Single and paired changes in an antibody Fv against a Microgenomates ATP synthase delta/epsilon domain protein

Target sequence: MNMTDELLTVEISSPDKQIWHGTAESVSSENSAGVFDILPFHANFITIIEDKPIKIKTLDKTEEFKFANSILYVSLNKVLIYTL

Starting Fv: VH: QVQLVQSGAEVKKPGSSVKVSCKASGGTFKFLALSWVRQAPGQGLEWMGGIIIGFEITNYAQKFQGRVTITADESTSTAYMELSSLRSEDTAVYYCARLRIRIGGDGGLDIWGQGTMVTVSS VL: DIQMTQSPSTLSASVGDRVTITCRASQSISDWLAWYQQKPGKAPKLLIYKADTLHSGVPSRFSGSGSGTEFTLTISSLQPDDFATYYCQQLYDDELTFGGGTKVEIK

In silico complex, binder last:
């Protein structure tokens, strides 16, 4: 069952659509306090990201997204990203 | 700046429900995280639950699980807290408040509504 | 859930006194702790977030410290405006629990 217990599940969405989903080894970005990295078993975390790259390192490659504004939420190995 | 304005005081009978509104202005509603906090007369603050608007994710305190429902209406920039099966012990002031999320991991309820008195009496 | 225990529940003090209020968490919450001030008939006001950072507009006589399970709020020289009830709140997990409160009264 649990190959994904060591991975994050990541979803990026807007009001109208799902922009991306998958599993990842890490998610990295930057808020007004500086850069951050989210690994599996990360503590609960919520932040606004303003015009900074969001890097999603999958098993195969690194995906990169950039939004003017987004909110990022982390709980129980799930990373949810919402943008307009 | 974000402002939170709540609906007016209510008097309710035991066994009924109450739905308190919290209208947000001055920001982007979908990027808000809101909490509901109550305070019985002479008592401390009690966190009831919250909503992360853009994700539509709700969390409830275990004490209120099954009796509380938190929702949001994006078209009116208004969040709601509904508490069912009211008892006299539910007499309290009910607050909505914004959870600060700008810098991540540090939280705090930095903007509060004015409070809504709900009185439950027979 | 994470239980937050505040002490003392009531504290009598005079203007000019140094006041210390403590808050203990039932498990480590890192520095994810906030402090609030509340006066009768009014909504609470955020004083400190992330255990030790003053919120905008809060007088410098207020300070916070601690991490893990033990936290303190200190008022270095109590002013008349500071007679109020103070609450801590943990923000570590999904249920954002408050401490029971500490009422600071005039002696």
């Amino acid at each position: 069952m649990n190959m994904t217990d060591e991975l994050l599940t990541v979803e990026i969405s807007s009001p109208d659509k799902q922009i991306w989903h998958g599993t990842a080894e890490s998610v990295s970005s930057e808020n007004s306090a500086g850069v951050f990295d989210i690994l599996p078993f990360h503590a609960n975390f919520i932040t606004i990201i303003e015009d900074k790259p969001i890097k999603i390192k999958t098993l195969d490659k690194t995906e990169e997204f950039k939004f003017a504004n987004s909110i990022l939420y982390v709980s129980l190995n799930k990373v949810l990203i919402y943008t307009l | 700046q974000v402002q939170l304005v709540q609906s007016g005081a209510e008097v309710k009978k035991p066994g009924s429900s109450v739905k308190v509104s919290c209208k947000a202005s001055g920001g982007t509603f979908k990027f808000l995280a809101l909490s509901w906090v109550r305070q019985a007369p002479g008592q401390g603050l009690e966190w009831m639950g919250g909503i992360i608007i853009g994700f539509e994710i709700t969390n409830y305190a275990q004490k209120f699980q099954g009796r509380v429902t938190i929702t949001a209406d994006e078209s009116t920039s208004t969040a709601y807290m509904e508490l069912s099966s009211l008892r006299s012990e539910d007499t309290a002031v009910y607050y909505c408040a914004r959870l600060r999320i700008r810098i991540g991991g540090d939280g705090g309820l930095d903007i509060w509504g004015q409070g809504t008195m709900v009185t439950v009496s027979s | 859930d994470i239980q937050m225990t505040q002490s003392p529940s009531t504290l009598s003090a005079s203007v000019g006194d140094r006041v210390t209020i403590t808050c203990r968490a039932s498990q480590s919450i890192s520095d994810w702790l906030a402090w609030y001030q509340q006066k009768p008939g009014k909504a609470p006001k955020l004083l400190i977030y992330k255990a030790d950072t003053l919120h905008s507009g809060v007088p410098s006589r207020f300070s916070g410290s601690g991490s893990g399970t033990e936290f303190t709020l200190t008022i270095s020289s109590l002013q008349p405006d500071d007679f109020a009830t103070y609450y801590c709140q943990q923000l570590y997990d999904d249920e954002l629990t408050f401490g029971g409160g500490t009422k600071v009264e005039i002696k």

The target is an ATP synthase F1 complex delta/epsilon subunit N-terminal domain-containing protein from the Microgenomates group. No antibody here has been made or assayed; all structures and outcomes are computed. Antibody residues carry H: (heavy) or L: (light) and are numbered sequentially along each chain, while target residues have no prefix.

The site lies mostly on β-strands. In the starting model, H:Phe31, H:Ile52, H:Phe55 and H:Ile57 cover a largely hydrophobic surface that includes Ile46, Ile71, Tyr73 and Tyr82. In CDR-H3, H:Ile101 pairs its backbone with that of Ile48, and H:Arg102 forms a salt bridge with Glu50. The light chain meets Asn44 and Phe45.

In step 1, carrying H:L99D and L:W32H, the antibody is predicted to attach less firmly than the starting design. H:Leu99 has no stable target contact, whereas L:Trp32 rests against Phe45, which a smaller, more polar histidine may cover less well. The variant cannot be placed reliably, and the two effects are not separated.

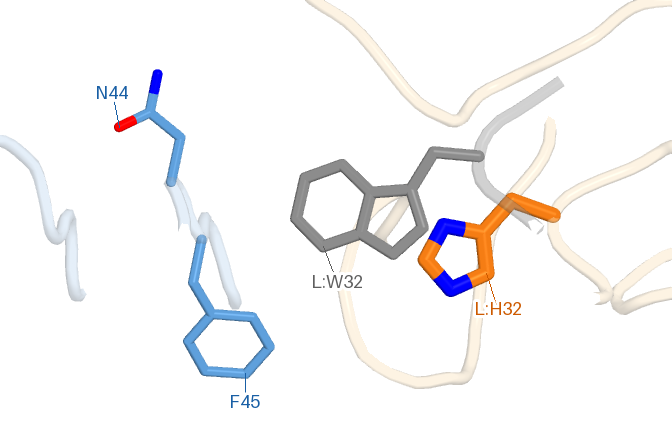
L:W32H beside Asn44 and Phe45, with the old side chain gray, the new one orange and target residues blue, as in all close-ups. Throughout, dashed lines are the polar contacts of just the one model drawn; the description keeps to bonds found in a majority of the models.

In step 2, predicted binding by the H:D106I variant trails that of the starting design. The aspartate makes no lasting contact with the target, and the variant's position is uncertain, so contacts do not explain the loss.

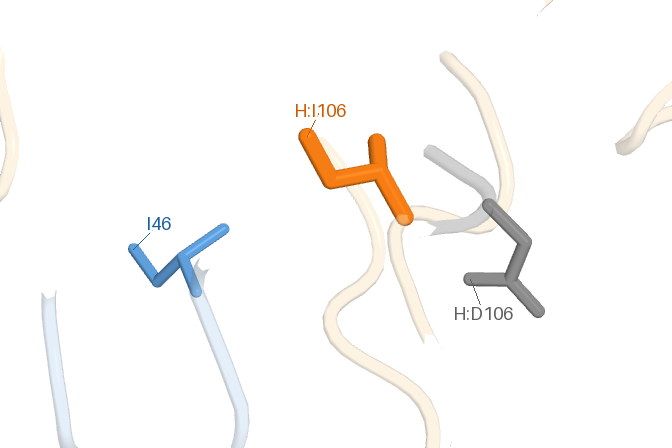
H:D106I near Ile46, with the variant overlaid on the earlier design's pose.

In step 3, H:G104P is computed to be detrimental to binding. The glycine only grazes Asn31, Phe45, Ile46 and Thr47. Proline restricts the backbone and removes its amide hydrogen, which may not suit this loop, although there is no dependable model of the bound variant.

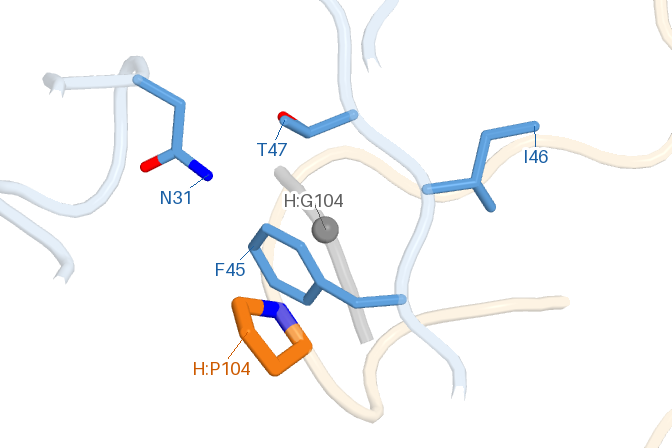
H:G104P overlaid on the earlier design's pose, near Asn31, Phe45, Ile46 and Thr47.

With H:G54R and H:F55L in step 4, the antibody is expected to attach far less firmly. H:Gly54 lies just within reach of Tyr82, and H:Phe55 nestles among Ile71, Tyr73, Leu80, Ile81 and Tyr82. Arginine may crowd the site or leucine underfill it, but no clear binding arrangement emerges to distinguish these possibilities. The starting design stays in place.

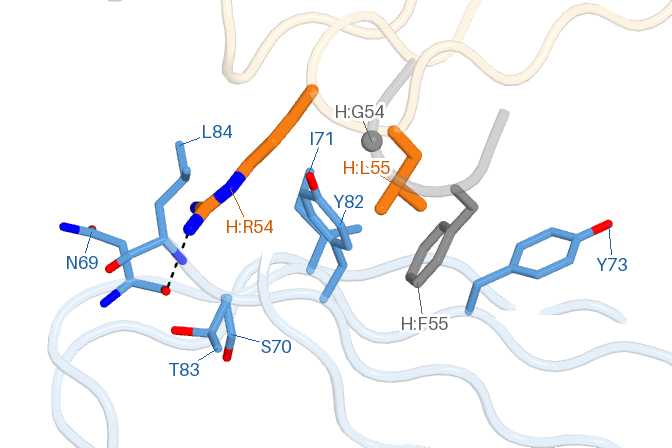
H:G54R and H:F55L with target residues including Ile71, Tyr73 and Tyr82.

In step 5, modelled binding by the H:G105S variant surpasses that of the starting design. Where glycine merely brushes Ile46, serine packs against it and hydrogen-bonds to its backbone through both main chain and hydroxyl. H:Phe31 also gains contact with Ser70. A small polar residue seems well matched to the exposed backbone of this strand, and the change is kept.

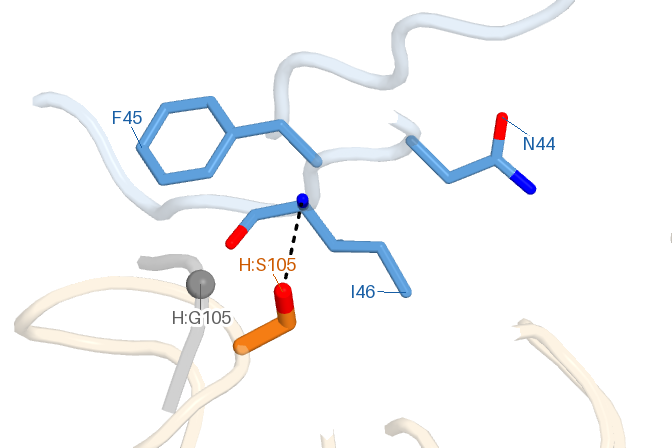
H:G105S beside Asn44, Phe45 and Ile46.

In step 6, the pair H:L32M and H:I103G is predicted to benefit binding. Neither residue at H:32 engages the target consistently. H:Ile103 leans on Ser32 and Ala33, whereas the glycine hydrogen-bonds through its backbone to Asn31 and Ser32. The H:Gly104 backbone also gains a bond to Thr47, while H:Arg102 reaches Ser32 and H:Phe31 reaches Thr83. Removing the branched side chain may let the loop settle closer, though neither change is tested alone. Both are carried forward.

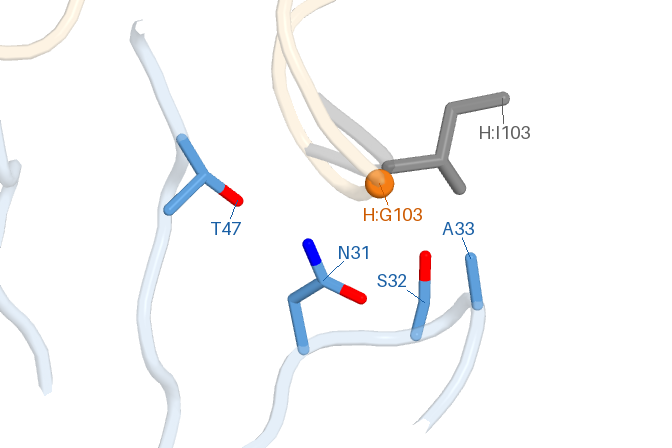
H:I103G beside Asn31, Ser32, Ala33 and Thr47.

Carrying H:G54A in step 7, the antibody is predicted to attach far more firmly than the best design so far. The added methyl group turns a glancing contact with Tyr82 into packing, although the H:Lys30 hydrogen bond to Tyr82 and the H:Phe31 contact with Thr83 disappear. Alanine plausibly fills a small gap beside the ring and may also steady CDR-H2. The change is kept.

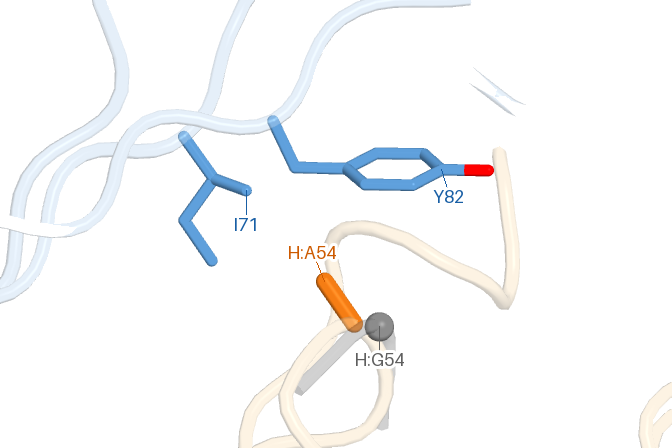
H:G54A beside Ile71 and Tyr82.

In step 8, computed binding by the variant with H:F31L and H:D106I falls far behind that of the best design so far. H:Phe31 spans Ile48, Asn69, Ser70, Ile71, Tyr82 and Leu84, but leucine retains only Ile71. H:Ile106 gains contact with Ile46, while backbone bonds from H:Arg102 to Ser32, H:Gly104 to Thr47 and H:Ser105 to Ile46 are lost. Both changes may contribute, since H:D106I alone is unfavorable in step 2.

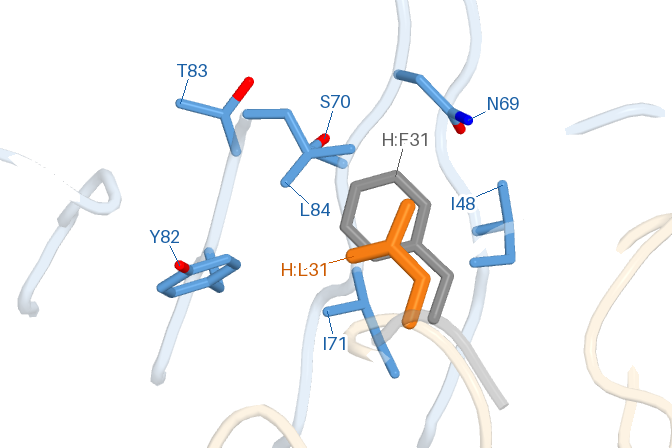
H:F31L with target residues including Ile48, Ile71, Tyr82 and Leu84.

In step 9, H:T28H and H:L109V together are roughly neutral for predicted binding. Threonine and histidine alike only skim Leu84, and neither residue at H:109 holds a target contact, so little changes at the interface. The pair is not adopted.

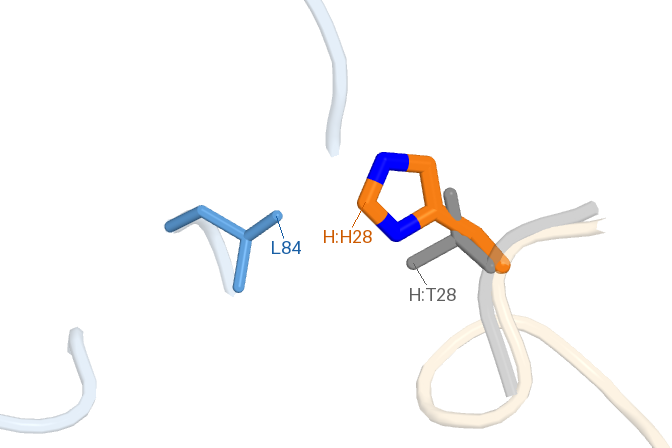
H:T28H near Leu84.

With H:G103L in step 10, the antibody is expected to attach far less firmly. Leucine lies against Ser32 and Ala33, as the original isoleucine does, at the cost of the glycine's backbone bond to Ser32. The backbone bonds from H:Arg102 to Ser32 and H:Gly104 to Thr47 also go. This single change supports the view that bulk at H:103 keeps the loop's backbone from its partners.

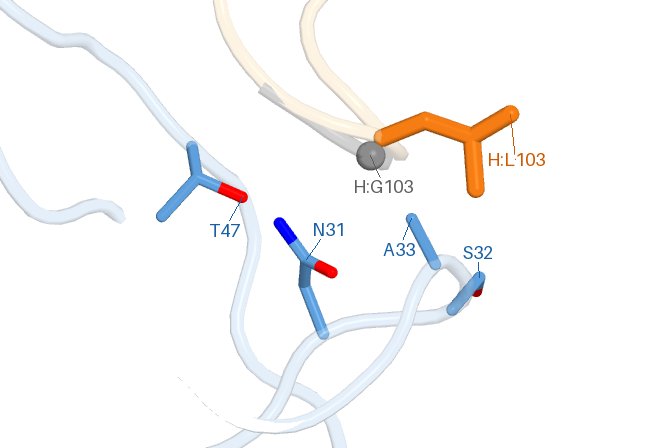
H:G103L beside Asn31, Ser32, Ala33 and Thr47.

In step 11, predicted binding by the variant with H:F31M and H:R102L trails that of the best design so far by a wide margin. Methionine keeps the phenylalanine's partners except Ile48. Leucine keeps the backbone bond to Thr47 but loses the Glu50 salt bridge and the Ser32 contacts. Nearby, H:Ile101 stops pairing with Ile48, H:Gly104 releases Thr47, and H:Ser105 loses its packing against Ile46. New contacts from H:Thr28 to Leu84 and H:Ile101 to Thr47 apparently do not compensate. The missing charge, the missing ring or both could be responsible.

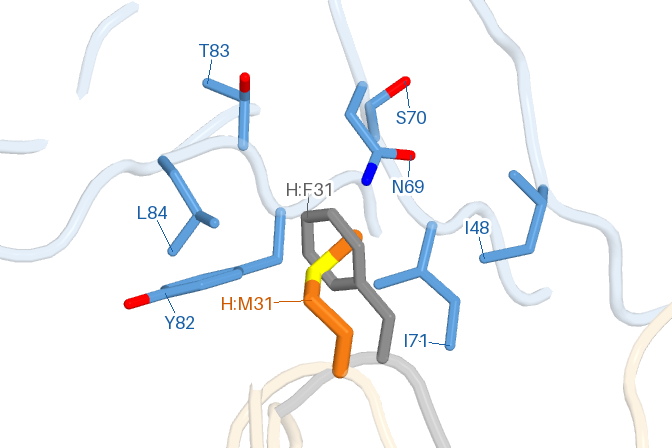
H:F31M with target residues including Ile48, Ile71, Tyr82 and Leu84.

In step 12, H:L99D alone is computed to be strongly detrimental to binding. Neither side chain has a stable target contact, yet H:Arg102 and H:Gly103 lose their backbone bonds to Ser32, and H:Gly104 loses its bond to Thr47. The effect appears indirect: leucine may support the shape of CDR-H3 in a way that a charged aspartate cannot.

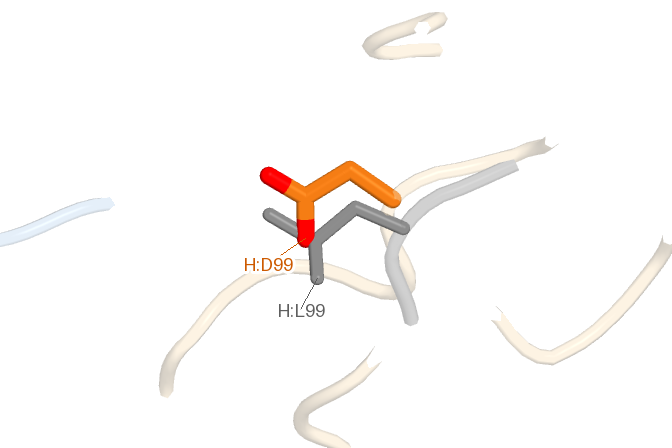
H:L99D, with no target residue close enough to draw.

Carrying H:F55Y and H:I57A in step 13, the antibody is predicted to attach far less firmly. Tyrosine hydrogen-bonds to the backbones of Ile71 and Leu80, and H:Arg102 gains backbone pairing with Ser32. However, the ring no longer contacts Ile81, and H:Ala54 loses its packing against Tyr82. H:Ala57 still meets Tyr73, with less side chain to offer than isoleucine. The hydroxyl may displace the loop, or the alanine may cover too little; in either case, extra hydrogen bonds do not ensure a better design.

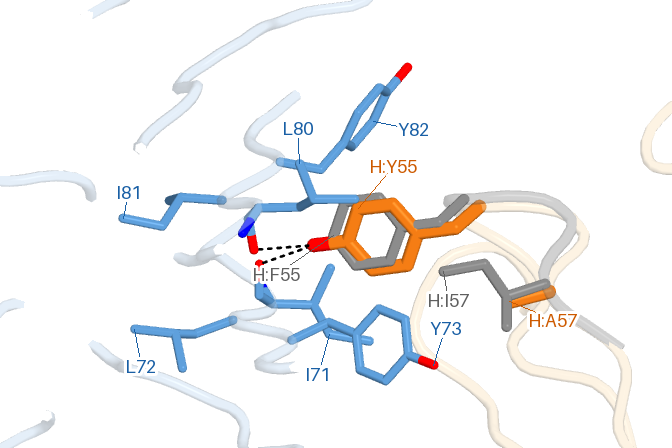
H:F55Y and H:I57A with target residues including Ile71, Tyr73, Leu80, Ile81 and Tyr82.

In step 14, modelled binding by the H:F55P variant falls short of that of the best design so far. Of the phenylalanine's partners, proline keeps only Tyr82. H:Lys30 and H:Phe31 both lose that residue, and H:Phe31 also loses Ser70. New hydrogen bonds from H:Asn59 to Tyr73 and H:Gly103 to Asn31, with L:Trp32 resting on Ala43, seem insufficient to replace the ring.

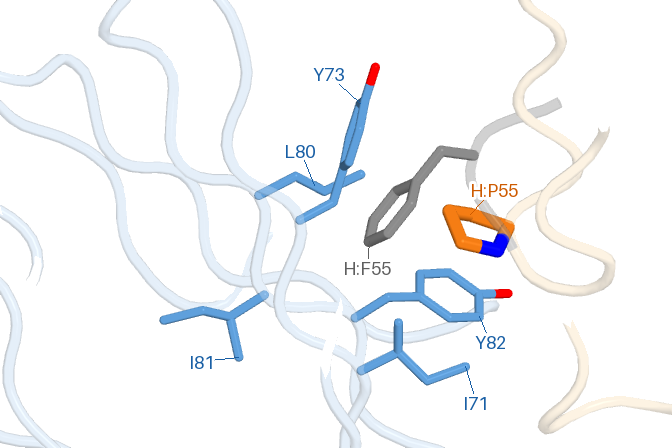
H:F55P beside Ile71, Tyr73, Leu80, Ile81 and Tyr82.

In step 15, L:H55Q is about neutral for predicted binding. This fits a CDR-L2 position where neither histidine nor glutamine makes a persistent target contact. The change is not kept.

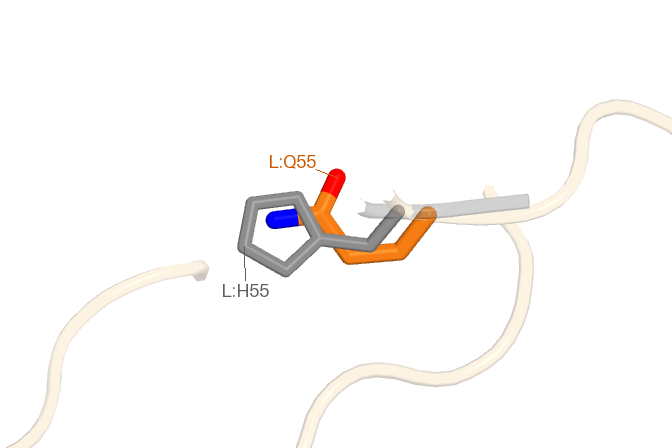
L:H55Q, with no target residue close enough to draw.

With H:F55E in step 16, the antibody is expected to attach far less firmly. Glutamate still touches Tyr73 and Leu80 but gives up Ile71, Ile81 and Tyr82. Elsewhere, H:Gly103 bonds to Asn31 and L:Trp32 meets Phe45, while H:Arg102 loses its backbone bond to Ser32. Placing a carboxylate on a hydrophobic patch probably adds a desolvation cost to the lost packing.

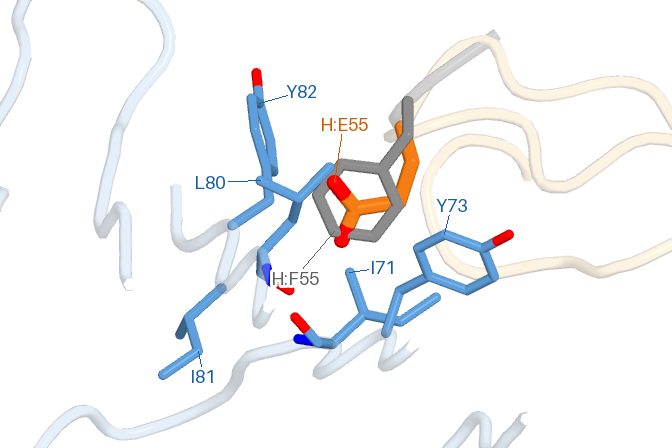
H:F55E beside Ile71, Tyr73, Leu80, Ile81 and Tyr82.

In step 17, computed binding by the H:T28H variant resembles that of the best design so far. Threonine's faint contact with Leu84 gives way to no consistent contact, suggesting, as in step 9, that this peripheral position contributes little. The change is not adopted.

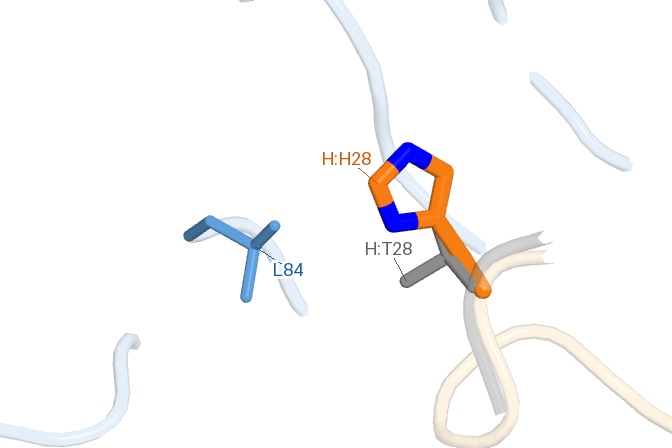
The single change H:T28H, shown with Leu84.

The best design overall comes from step 7 and carries H:L32M, H:G54A, H:I103G and H:G105S. It is predicted to bind far better than the starting Fv, and its interface is modelled with confidence.

Final Fv: VH: QVQLVQSGAEVKKPGSSVKVSCKASGGTFKFMALSWVRQAPGQGLEWMGGIIIAFEITNYAQKFQGRVTITADESTSTAYMELSSLRSEDTAVYYCARLRIRGGSDGGLDIWGQGTMVTVSS VL: DIQMTQSPSTLSASVGDRVTITCRASQSISDWLAWYQQKPGKAPKLLIYKADTLHSGVPSRFSGSGSGTEFTLTISSLQPDDFATYYCQQLYDDELTFGGGTKVEIK

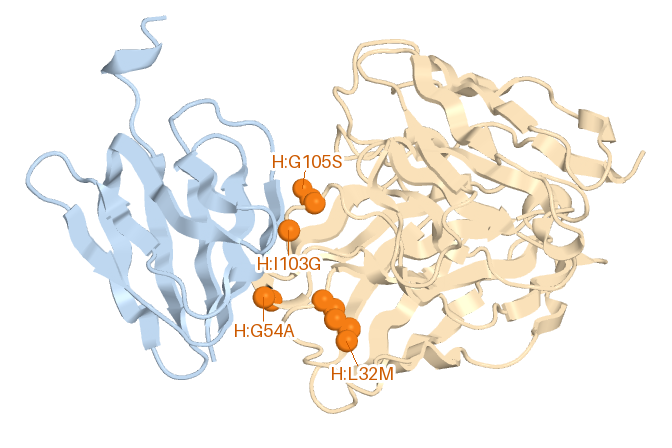
The whole final complex, with the target pale blue, the antibody pale orange and side chains that differ from the start as orange spheres.

The predictions favor a binder that covers the hydrophobic surface around Ile71, Tyr73 and Tyr82 with closely fitting nonpolar side chains. Phenylalanine at H:55 and alanine at H:54 have the most direct support. H:Phe31 makes broad contact and H:Ile52 and H:Ile57 complete the cover, although H:31 and H:57 are changed only in pairs and H:52 is never varied.

Along Ile46 to Ile48 and at Ser32, the predictions favor a CDR-H3 that comes close enough for backbone hydrogen bonds. That loop has a hydrophobic isoleucine at H:101, an arginine at H:102 facing Glu50, glycines at H:103 and H:104, and a small hydroxyl-bearing serine at H:105. H:Leu99 and H:Asp106 are best retained despite lacking stable target contacts. The models disfavor glutamate or proline at H:55, bulk at H:103, proline at H:104, aspartate at H:99 and isoleucine at H:106.